# Fitting a minibinder to the helices of DinB

A helical protein surface that mixes oily and charged side chains poses an awkward chemical problem. A binder gains by shielding the oily groups from water, but pays for any charge it buries without a partner. The site on our target, damage-inducible protein DinB from Acinetobacter, is such a mixture, with aromatic and aliphatic groups set among acids, bases and amides.

The target sequence is: MSTSFKHYFLMMAYYNQWANQKLFAALSNLTEAQLNQDGGAYFRTVLHTANHLLIGDILWFERIRGLEPSNYALDDLIYTELKQLKQARFELDVRLLDLIMQSEPIKFDHFIKYLRRGQFYTEPLHEILAHIFNHQAHHRGQMHSMLHALTGESLELDLIFFQREYSHIYRLPQI

The starting design is a 64-residue minibinder: SALSDLFDMFDKLNNEGLLKFLRVLFRNIKYDKKGFFKMTKKELKALKKEAREEYGPEAADDDD

Here is the predicted structure of the unmutated complex.
């Protein structure tokens, strides 16, 4: 029996929610100074990296849903308070998971058309979702590295740990 | 608001409980036409009750 895109992306969306919950729980213990400390990452700080990641996912969600695009720069700081940023992150993670849960399997092969900087693009939904979750992992790794440098704390965020513990949730449709 | 209460609950649940609660949430989730979650406090209480009945007390916080 072969795995469908829907089954694969359900796993990735559940993992994404779990990993962000664990990461943001740890980030909640950082001071404002630590959140804004230059950690050497591309966006320099934990706070900017988390804002960038949220902005990217908001824009992709809007493109997938055909919504009016938000006018954010990729380096905007749209949330300066971690609590608000965390709540926005959790809400979007749930919306992404629900999007995948409610999608018919054929939809993952459908093309999404969107306008960016005056040019039209089309990509299949499964490639967009692959980008979203890969982009999440990339920047989550940067934030995890900065957390460790600031506090010595290390989190077990590898996908395999989630799979071993929670495969009973994502492998079998429960809805 | 009900949504603020919902996301505050996410901080209280352990990982297993949260994942179990999410199963119940997605069977009942509603959106407005702008794509935002649509939920009342009465609906949130009902979701918590359903989750506790199906998965036990770890799957929802108590209302304080």
């Amino acid at each position: 029996m072969s795995t469908s895109f829907k089954h694969y992306f359900l796993m990735m969306a559940y993992y994404n929610q779990w990993a962000n919950q664990k990461l943001f729980a740890a980030l909640s213990n950082l001071t404002e100074a630590q959140l804004n400390q230059d950690g050497g990452a591309y966006f320099r700080t934990v706070l900017h990296t988390a804002n960038h990641l949220l902005i990217g996912d908001i824009l992709w969600f809007e493109r997938i849903r055909g919504l009016e695009p938000s006018n954010y720069a990729l380096d905007d700081l749209i949330y300066t308070e971690l609590k608000q940023l965390k709540q926005a992150r959790f809400e979007l993670d749930v919306r992404l998971l629900d999007l995948i849960m409610q999608s018919e399997p054929i939809k993952f092969d459908h093309f999404i058309k969107y306008l960016r900087r005056g040019q039209f693009y089309t990509e299949p939904l499964h490639e967009i979702l692959a980008h979203i979750f890969n982009h999440q992992a990339h920047h989550r790794g940067q934030m995890h590295s900065m957390l460790h440098a600031l506090t010595g704390e290390s989190l077990e965020l590898d996908l395999i740990f989630f799979q071993r513990e929670y495969s009973h949730i994502y492998r079998l449709p429960q809805i | 608001s009900a949504l603020s209460d919902l996301f505050d609950m996410f901080d209280k649940l352990n990982n297993e409980g949260l994942l179990k609660f999410l199963r119940v949430l997605f069977r009942n989730i509603k959106y407005d036409k702008k794509g935002f979650f649509k939920m009342t406090k009465k609906e949130l209480k009902a979701l918590k009750k359903e989750a506790r009945e199906e998965y036990g007390p770890e799957a929802a916080d108590d209302d304080d």

All structures and binding effects here are predicted by a computer model, not measured at the bench. Each candidate makes one or two swaps in the running best and is ranked against it.

## Glu16Gly and Tyr31Ser

Combining Glu16Gly with Tyr31Ser ranks lower than the start. The binder's Glu16, in its second helix, originally rests against the target's Tyr166 and hydrogen-bonds to its His168, while the binder's loop residue Tyr31 hydrogen-bonds to target Asp98. The candidate cannot be placed reliably, so its contacts are unknown. Shorter side chains may fall short of these partners, and glycine may loosen the helix.

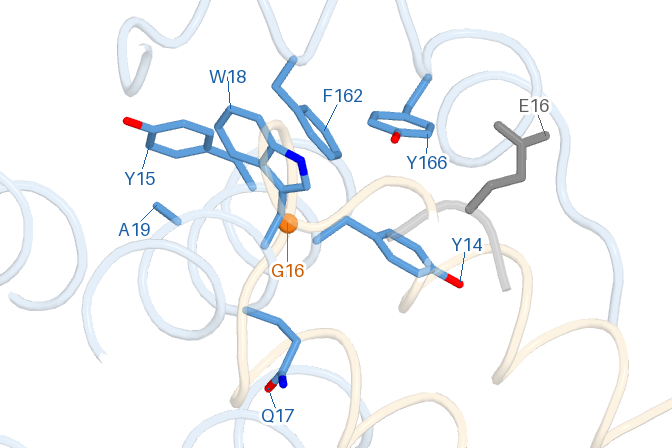
Glu16Gly is overlaid on the earlier pose near target Trp18, Phe162 and Tyr166, with the old side chain gray, the new residue orange and target residues blue. Only one of the repeated predictions is pictured each time, with dashes for its possible hydrogen bonds; the text follows the consensus of the predictions, so the two can differ.

## Asp8Glu and Leu19Ile

The candidate carrying Asp8Glu and Leu19Ile ranks lower. Binder Asp8, in the first helix, only grazes target Lys83, whereas Leu19, in the second, nestles among the target's Phe162, Tyr166 and Ile169. No dependable pose emerges. Isoleucine branches closer to the backbone and may fit this patch poorly, though either swap could be responsible.

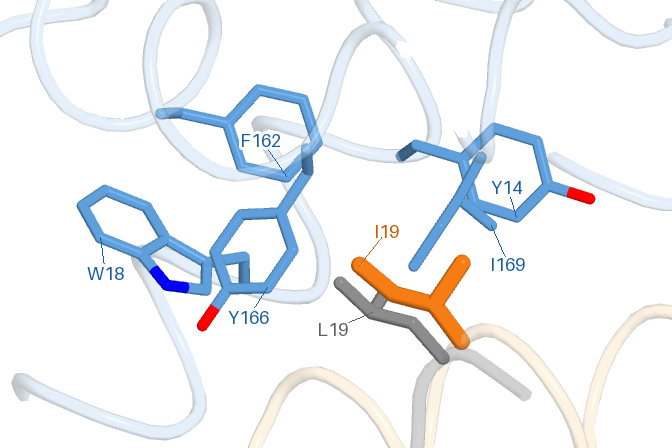
Leu19Ile is shown with target Tyr14, Trp18, Phe162, Tyr166 and Ile169.

## Leu19Phe

On its own, Leu19Phe ranks far higher and becomes the running best. The ring keeps leucine's contacts with target Phe162, Tyr166 and Ile169 and also reaches target Tyr14. A larger, flat side chain probably fills this aromatic patch more completely. The gain comes even though binder Phe10 loses contact with target Phe90 and Val94.

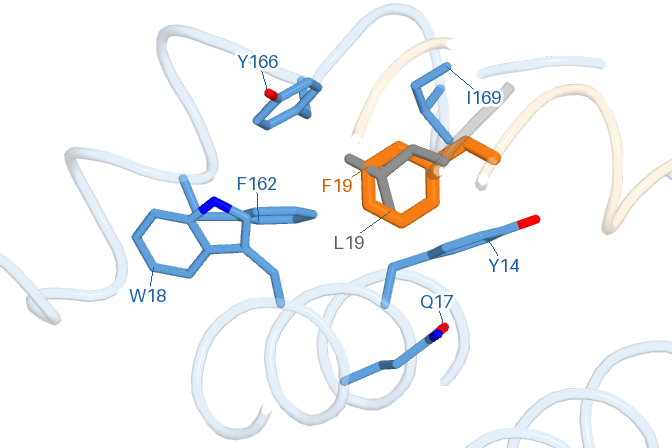
Leu19Phe appears among target Tyr14, Phe162, Tyr166 and Ile169.

## Asn15Ala and Arg23Tyr

With Asn15Ala and Arg23Tyr, the design ranks far lower. Both sit in the binder's second helix, where Asn15 touches target Tyr166 and Arg23 touches target Leu172. The new complex is too uncertain to interpret, and those modest old contacts do not explain so large a drop.

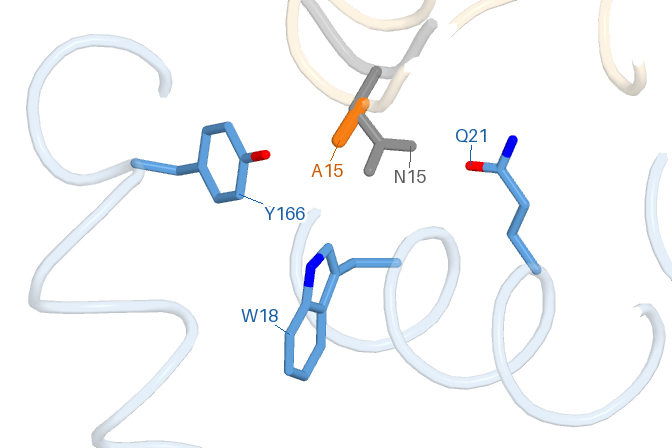
Asn15Ala is drawn beside target Trp18, Gln21 and Tyr166.

## Asn15Pro and Phe26Leu

Together, Asn15Pro and Phe26Leu rank higher, and both are carried forward. Pro15 keeps the contact with target Tyr166 and adds target Trp18. Proline is often tolerated at the start of a helix, and its ring can lie against aromatic faces.

Farther along that helix, Leu26 retains target Leu97 and Asp98 but gives up phenylalanine's contacts with target Val94, Met101, Gln102 and Ile175. Meanwhile, binder Phe10 regains target Phe90 and Val94. The binder may be settling more comfortably, but the credit cannot be divided between the swaps.

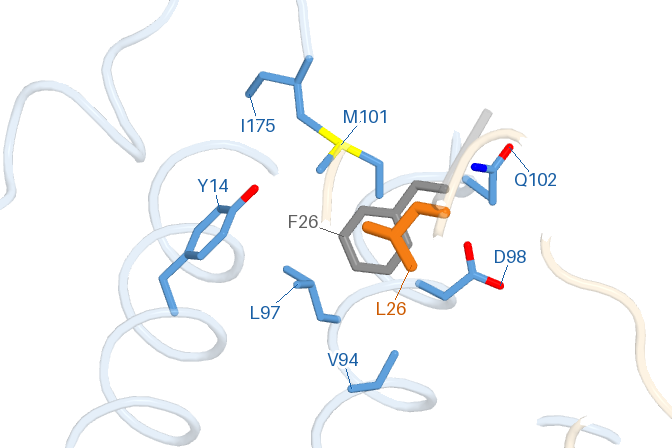
Phe26Leu is shown with target Val94, Leu97, Asp98 and Met101.

## Leu26Asp and Lys34His

Leu26Asp paired with Lys34His ranks far lower. Binder Leu26 lies against target Leu97 and Asp98, while Lys34, in the binder's loop, only skims target Leu67 and Arg95. The candidate has no trustworthy pose. Putting a carboxylate beside an oily residue and another acid seems the likelier problem.

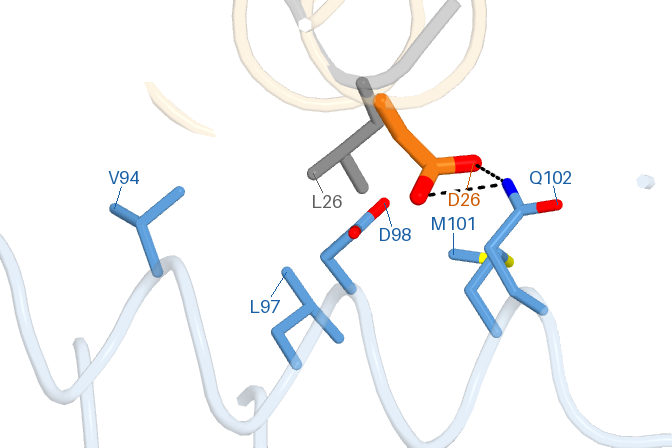
Leu26Asp appears near target Val94, Leu97 and Asp98.

## Tyr31Val

The single swap Tyr31Val ranks lower. Tyrosine reaches from the binder's loop to hydrogen-bond with target Asp98, whereas valine makes no lasting contact. A new backbone hydrogen bond from binder Lys34 to target Arg95 apparently does not compensate, which suggests that tyrosine's long reach and polar tip are useful here.

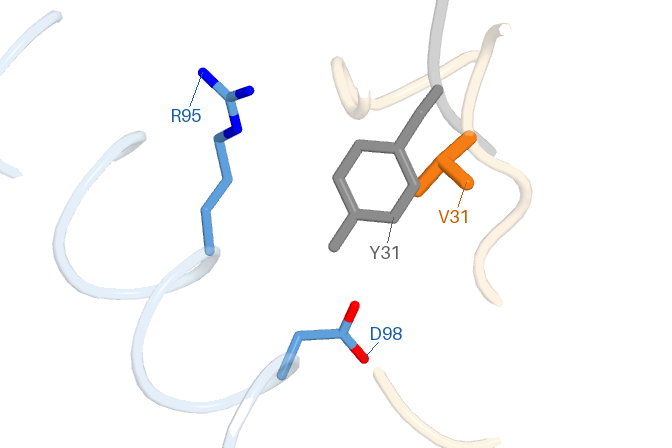
Tyr31Val is drawn with target Arg95 and Asp98.

## Ser4Glu

Ser4Glu leaves the ranking essentially unchanged and is not kept. Either side chain, projecting from the binder's first helix, merely brushes target Gln87. A salt bridge appears between binder Asp8 and target Lys83 without evident benefit, perhaps because water competes for charges at the edge of an interface.

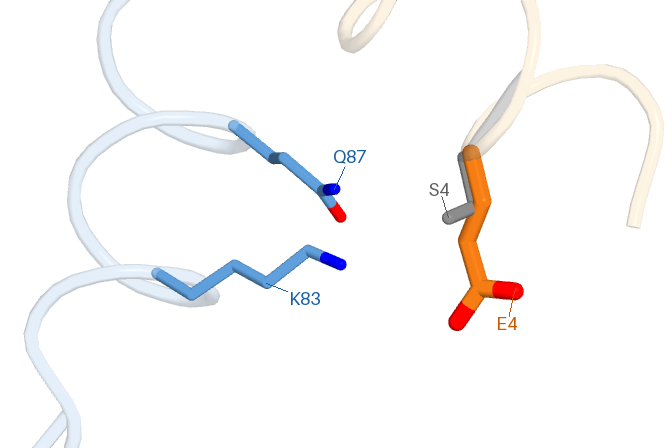
Ser4Glu is shown beside target Lys83 and Gln87.

## Ser4His and Phe19Trp

Introducing Ser4His and Phe19Trp gives a candidate that ranks lower. Binder position 4 stays peripheral. Trp19 keeps phenylalanine's neighbors and adds a hydrogen bond to target Gln17, but binder Leu22 loses that same glutamine, and binder Arg23 loses its hydrogen bond to the backbone of target Ile169. The bigger ring may nudge the helix out of position.

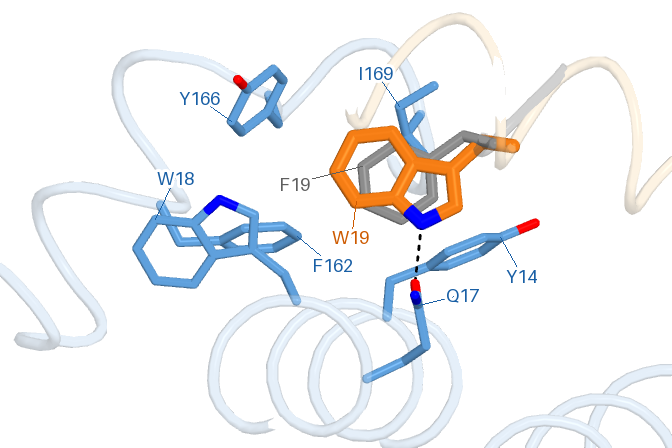
Phe19Trp appears among target Tyr14, Gln17, Trp18, Phe162 and Tyr166.

## Lys34Arg and Phe37Ile

The loop swaps Lys34Arg and Phe37Ile rank higher, and both join the running best. Arg34, like lysine, hardly meets target Leu67 and Arg95. Ile37 preserves phenylalanine's backbone hydrogen bond to target Glu91 and its packing against target Glu91, Val94 and Arg95. These nearly identical contacts do not explain the gain, although compact isoleucine might sit better against the valine and the carbon stems of its charged neighbors.

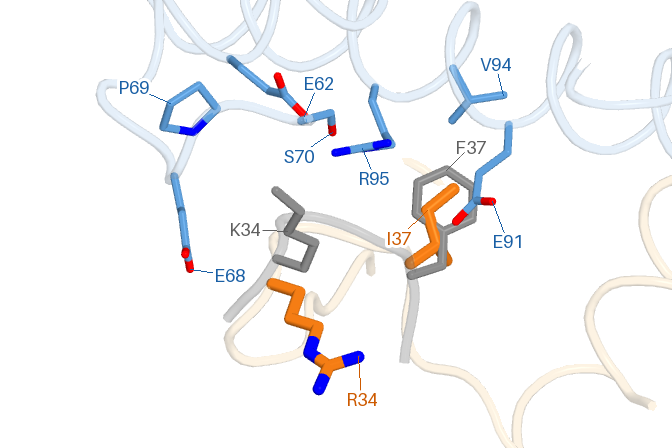
Phe37Ile and Lys34Arg are drawn with target Glu62, Glu68, Glu91, Val94 and Arg95.

## Arg34Asp and Phe36Tyr

Arg34Asp with Phe36Tyr ranks about level, so the running best stands. Asp34 still skims target Leu67, and Tyr36 leans on target Arg95 as phenylalanine does. Although binder Ser4 gains a hydrogen bond to target Gln87, there is no net advantage. The tolerated charge reversal suggests that binder position 34 contributes little.

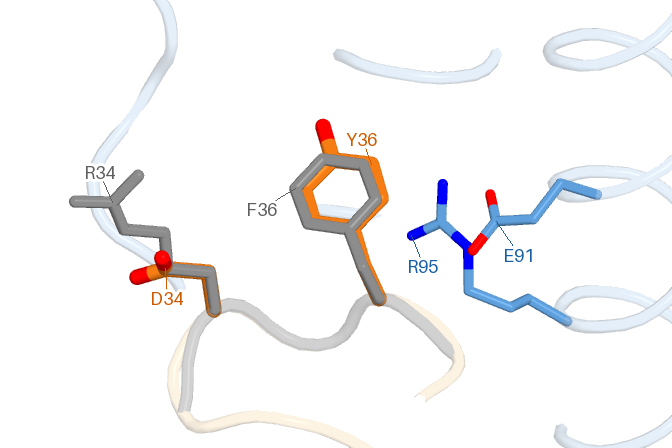
Phe36Tyr and Arg34Asp are shown with target Glu91 and Arg95.

## Arg23Phe

The ranking scarcely moves with Arg23Phe, which is set aside. Arginine in the binder's second helix makes glancing contact with target Ile169. Phenylalanine also approaches target Tyr14, Gln174 and Ile175, but just as lightly, so the ring probably buries too little surface to matter.

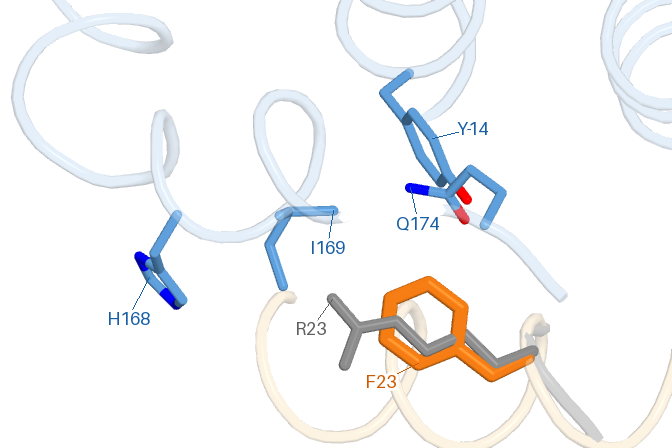
Arg23Phe appears near target Tyr14, His168, Ile169 and Gln174.

## Leu18Ser and Ile37Lys

A candidate with Leu18Ser and Ile37Lys ranks lower. In the binder's second helix, Ser18 turns a faint contact with target Gln21 into a hydrogen bond. In the loop, however, Lys37 loses isoleucine's hold on target Glu91, Val94 and Arg95, and the first helix's contacts shift as well. Lysine plausibly prefers water to this partly oily surface.

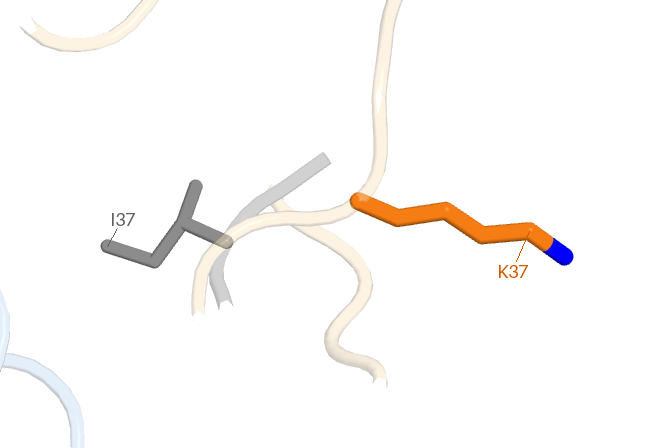
Ile37Lys is shown with the old binder laid onto the new pose and no target residues drawn.

## Phe10His and Phe19Leu

Phe10His alongside Phe19Leu ranks lower. In the binder's first helix, His10 keeps the backbone hydrogen bond to target Gln21 but trades target Val94 for Phe90. Leu19 touches target Trp18 instead of Tyr14, keeping the rest of its patch. This agrees with the earlier preference for phenylalanine at position 19, though the more polar histidine may also cost something.

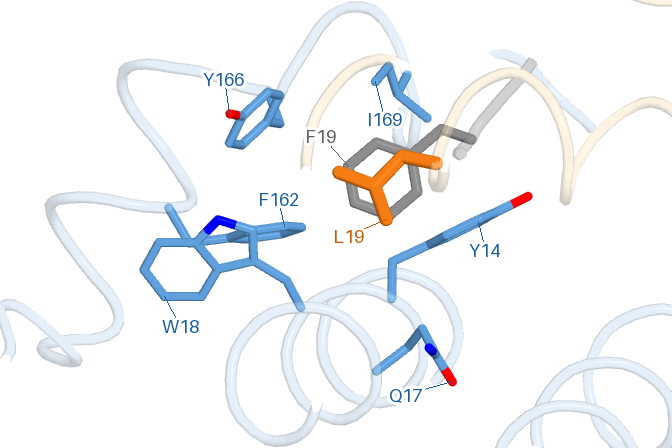
Phe19Leu is drawn among target Tyr14, Trp18, Phe162, Tyr166 and Ile169.

## Leu22Phe

Leu22Phe ranks lower than the running best. Leucine, in the binder's second helix, rests against target Gln17, and phenylalanine extends to target Val94 and Leu97 as well. The added contacts do not account for the decline. One possibility is that the rigid ring crowds the space between binder and target.

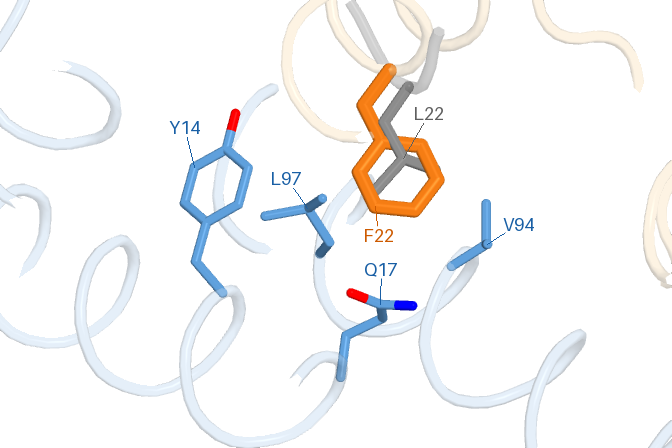
Leu22Phe is shown with target Tyr14, Gln17, Val94 and Leu97.

## Leu26Phe and Ala59Asp

When Leu26Phe accompanies Ala59Asp, the design ranks lower. Phe26 adds target Val94 to leucine's contacts with Leu97 and Asp98, while binder loop position 59 has no consistent target partner in either form. Leucine at 26 thus belongs to the higher-ranked design in two different comparisons, which suggests a better fit, although neither isolates it.

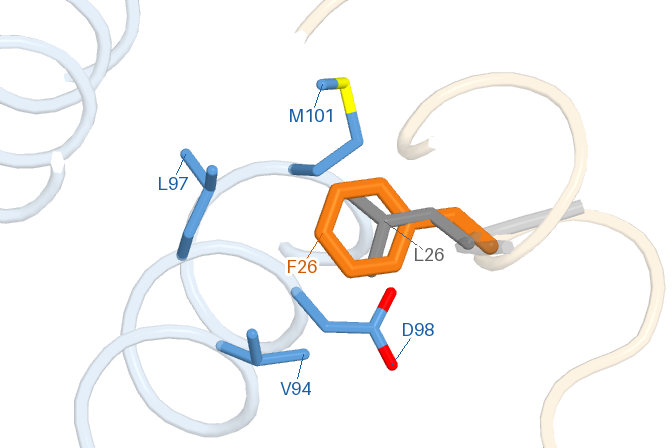
Leu26Phe appears beside target Val94, Leu97, Asp98 and Met101.

## Glu16Gln and Phe36Tyr

Glu16Gln plus Phe36Tyr roughly ties with the running best, and neither is kept. Gln16 gives up glutamate's hydrogen bond to target His168 and lies against target Tyr166, while Tyr36 stays on target Arg95. Binder Arg34 gains a salt bridge to target Glu62 and a hydrogen bond to the backbone of target Glu68. Gains and losses may simply cancel.

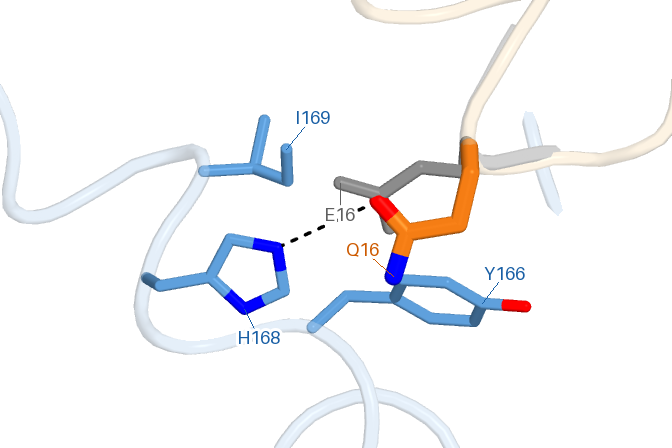
Glu16Gln is drawn with target Tyr166, His168 and Ile169.

## Leu18Thr and Ile37Gln

The pairing of Leu18Thr and Ile37Gln ranks far lower. Beforehand, binder Leu18 only grazes target Gln17 and Gln21, whereas Ile37 sits against target Glu91, Val94 and Arg95. Afterward, the model finds no convincing arrangement. Losing the nonpolar side chain at 37 is a plausible cause, but both polar replacements there come with a swap at binder position 18.

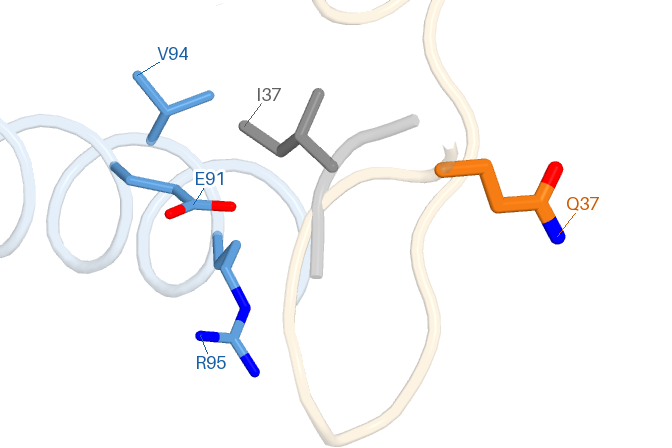
Ile37Gln is overlaid on the earlier pose beside target Glu91, Val94 and Arg95.

## What DinB asks of a binder

The best design overall carries Asn15Pro, Leu19Phe, Phe26Leu, Lys34Arg and Phe37Ile. It ranks far higher than the start, and its interface is confidently predicted.

Its sequence is: SALSDLFDMFDKLNPEGLFKFLRVLLRNIKYDKRGFIKMTKKELKALKKEAREEYGPEAADDDD

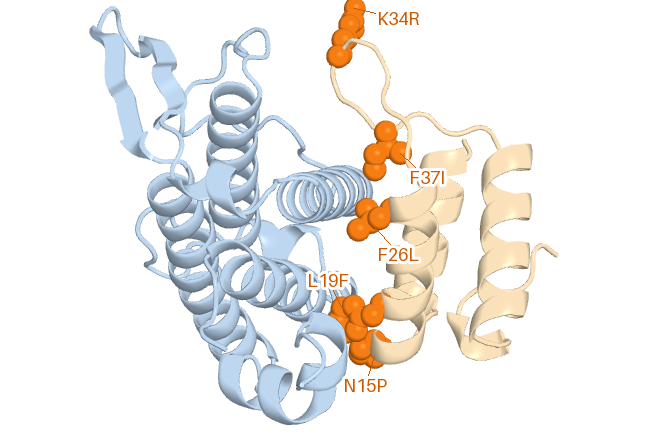
The whole final complex shows the target in pale blue and the binder in pale orange, with side chains that differ from the start as orange spheres.

The predictions favor nonpolar side chains sized to their surroundings. The clearest case is binder Phe19, among the target's Tyr14, Phe162, Tyr166 and Ile169. On the same helix, leucine is preferred to phenylalanine at 22. Paired swaps more tentatively support Pro15 against target Trp18 and Tyr166, and Leu26 against target Leu97 and Asp98.

In the binder's loop, the model favors Tyr31 for reaching target Asp98 and probably isoleucine at 37, while accepting phenylalanine or tyrosine at 36. The first helix supplies nonpolar contacts through Phe7 and Phe10, plus a salt bridge from Asp11 to target Lys86, though none of these is varied alone. Binder positions 4, 23 and 34 each tolerate at least one very different side chain.

The rankings argue against valine at 31 and a ring at 22 and, less directly, against tryptophan at 19, an acid at 26 and polar side chains at 37. Predicted binding at this site appears to depend more on how well each side chain fits than on how many neighbors it touches.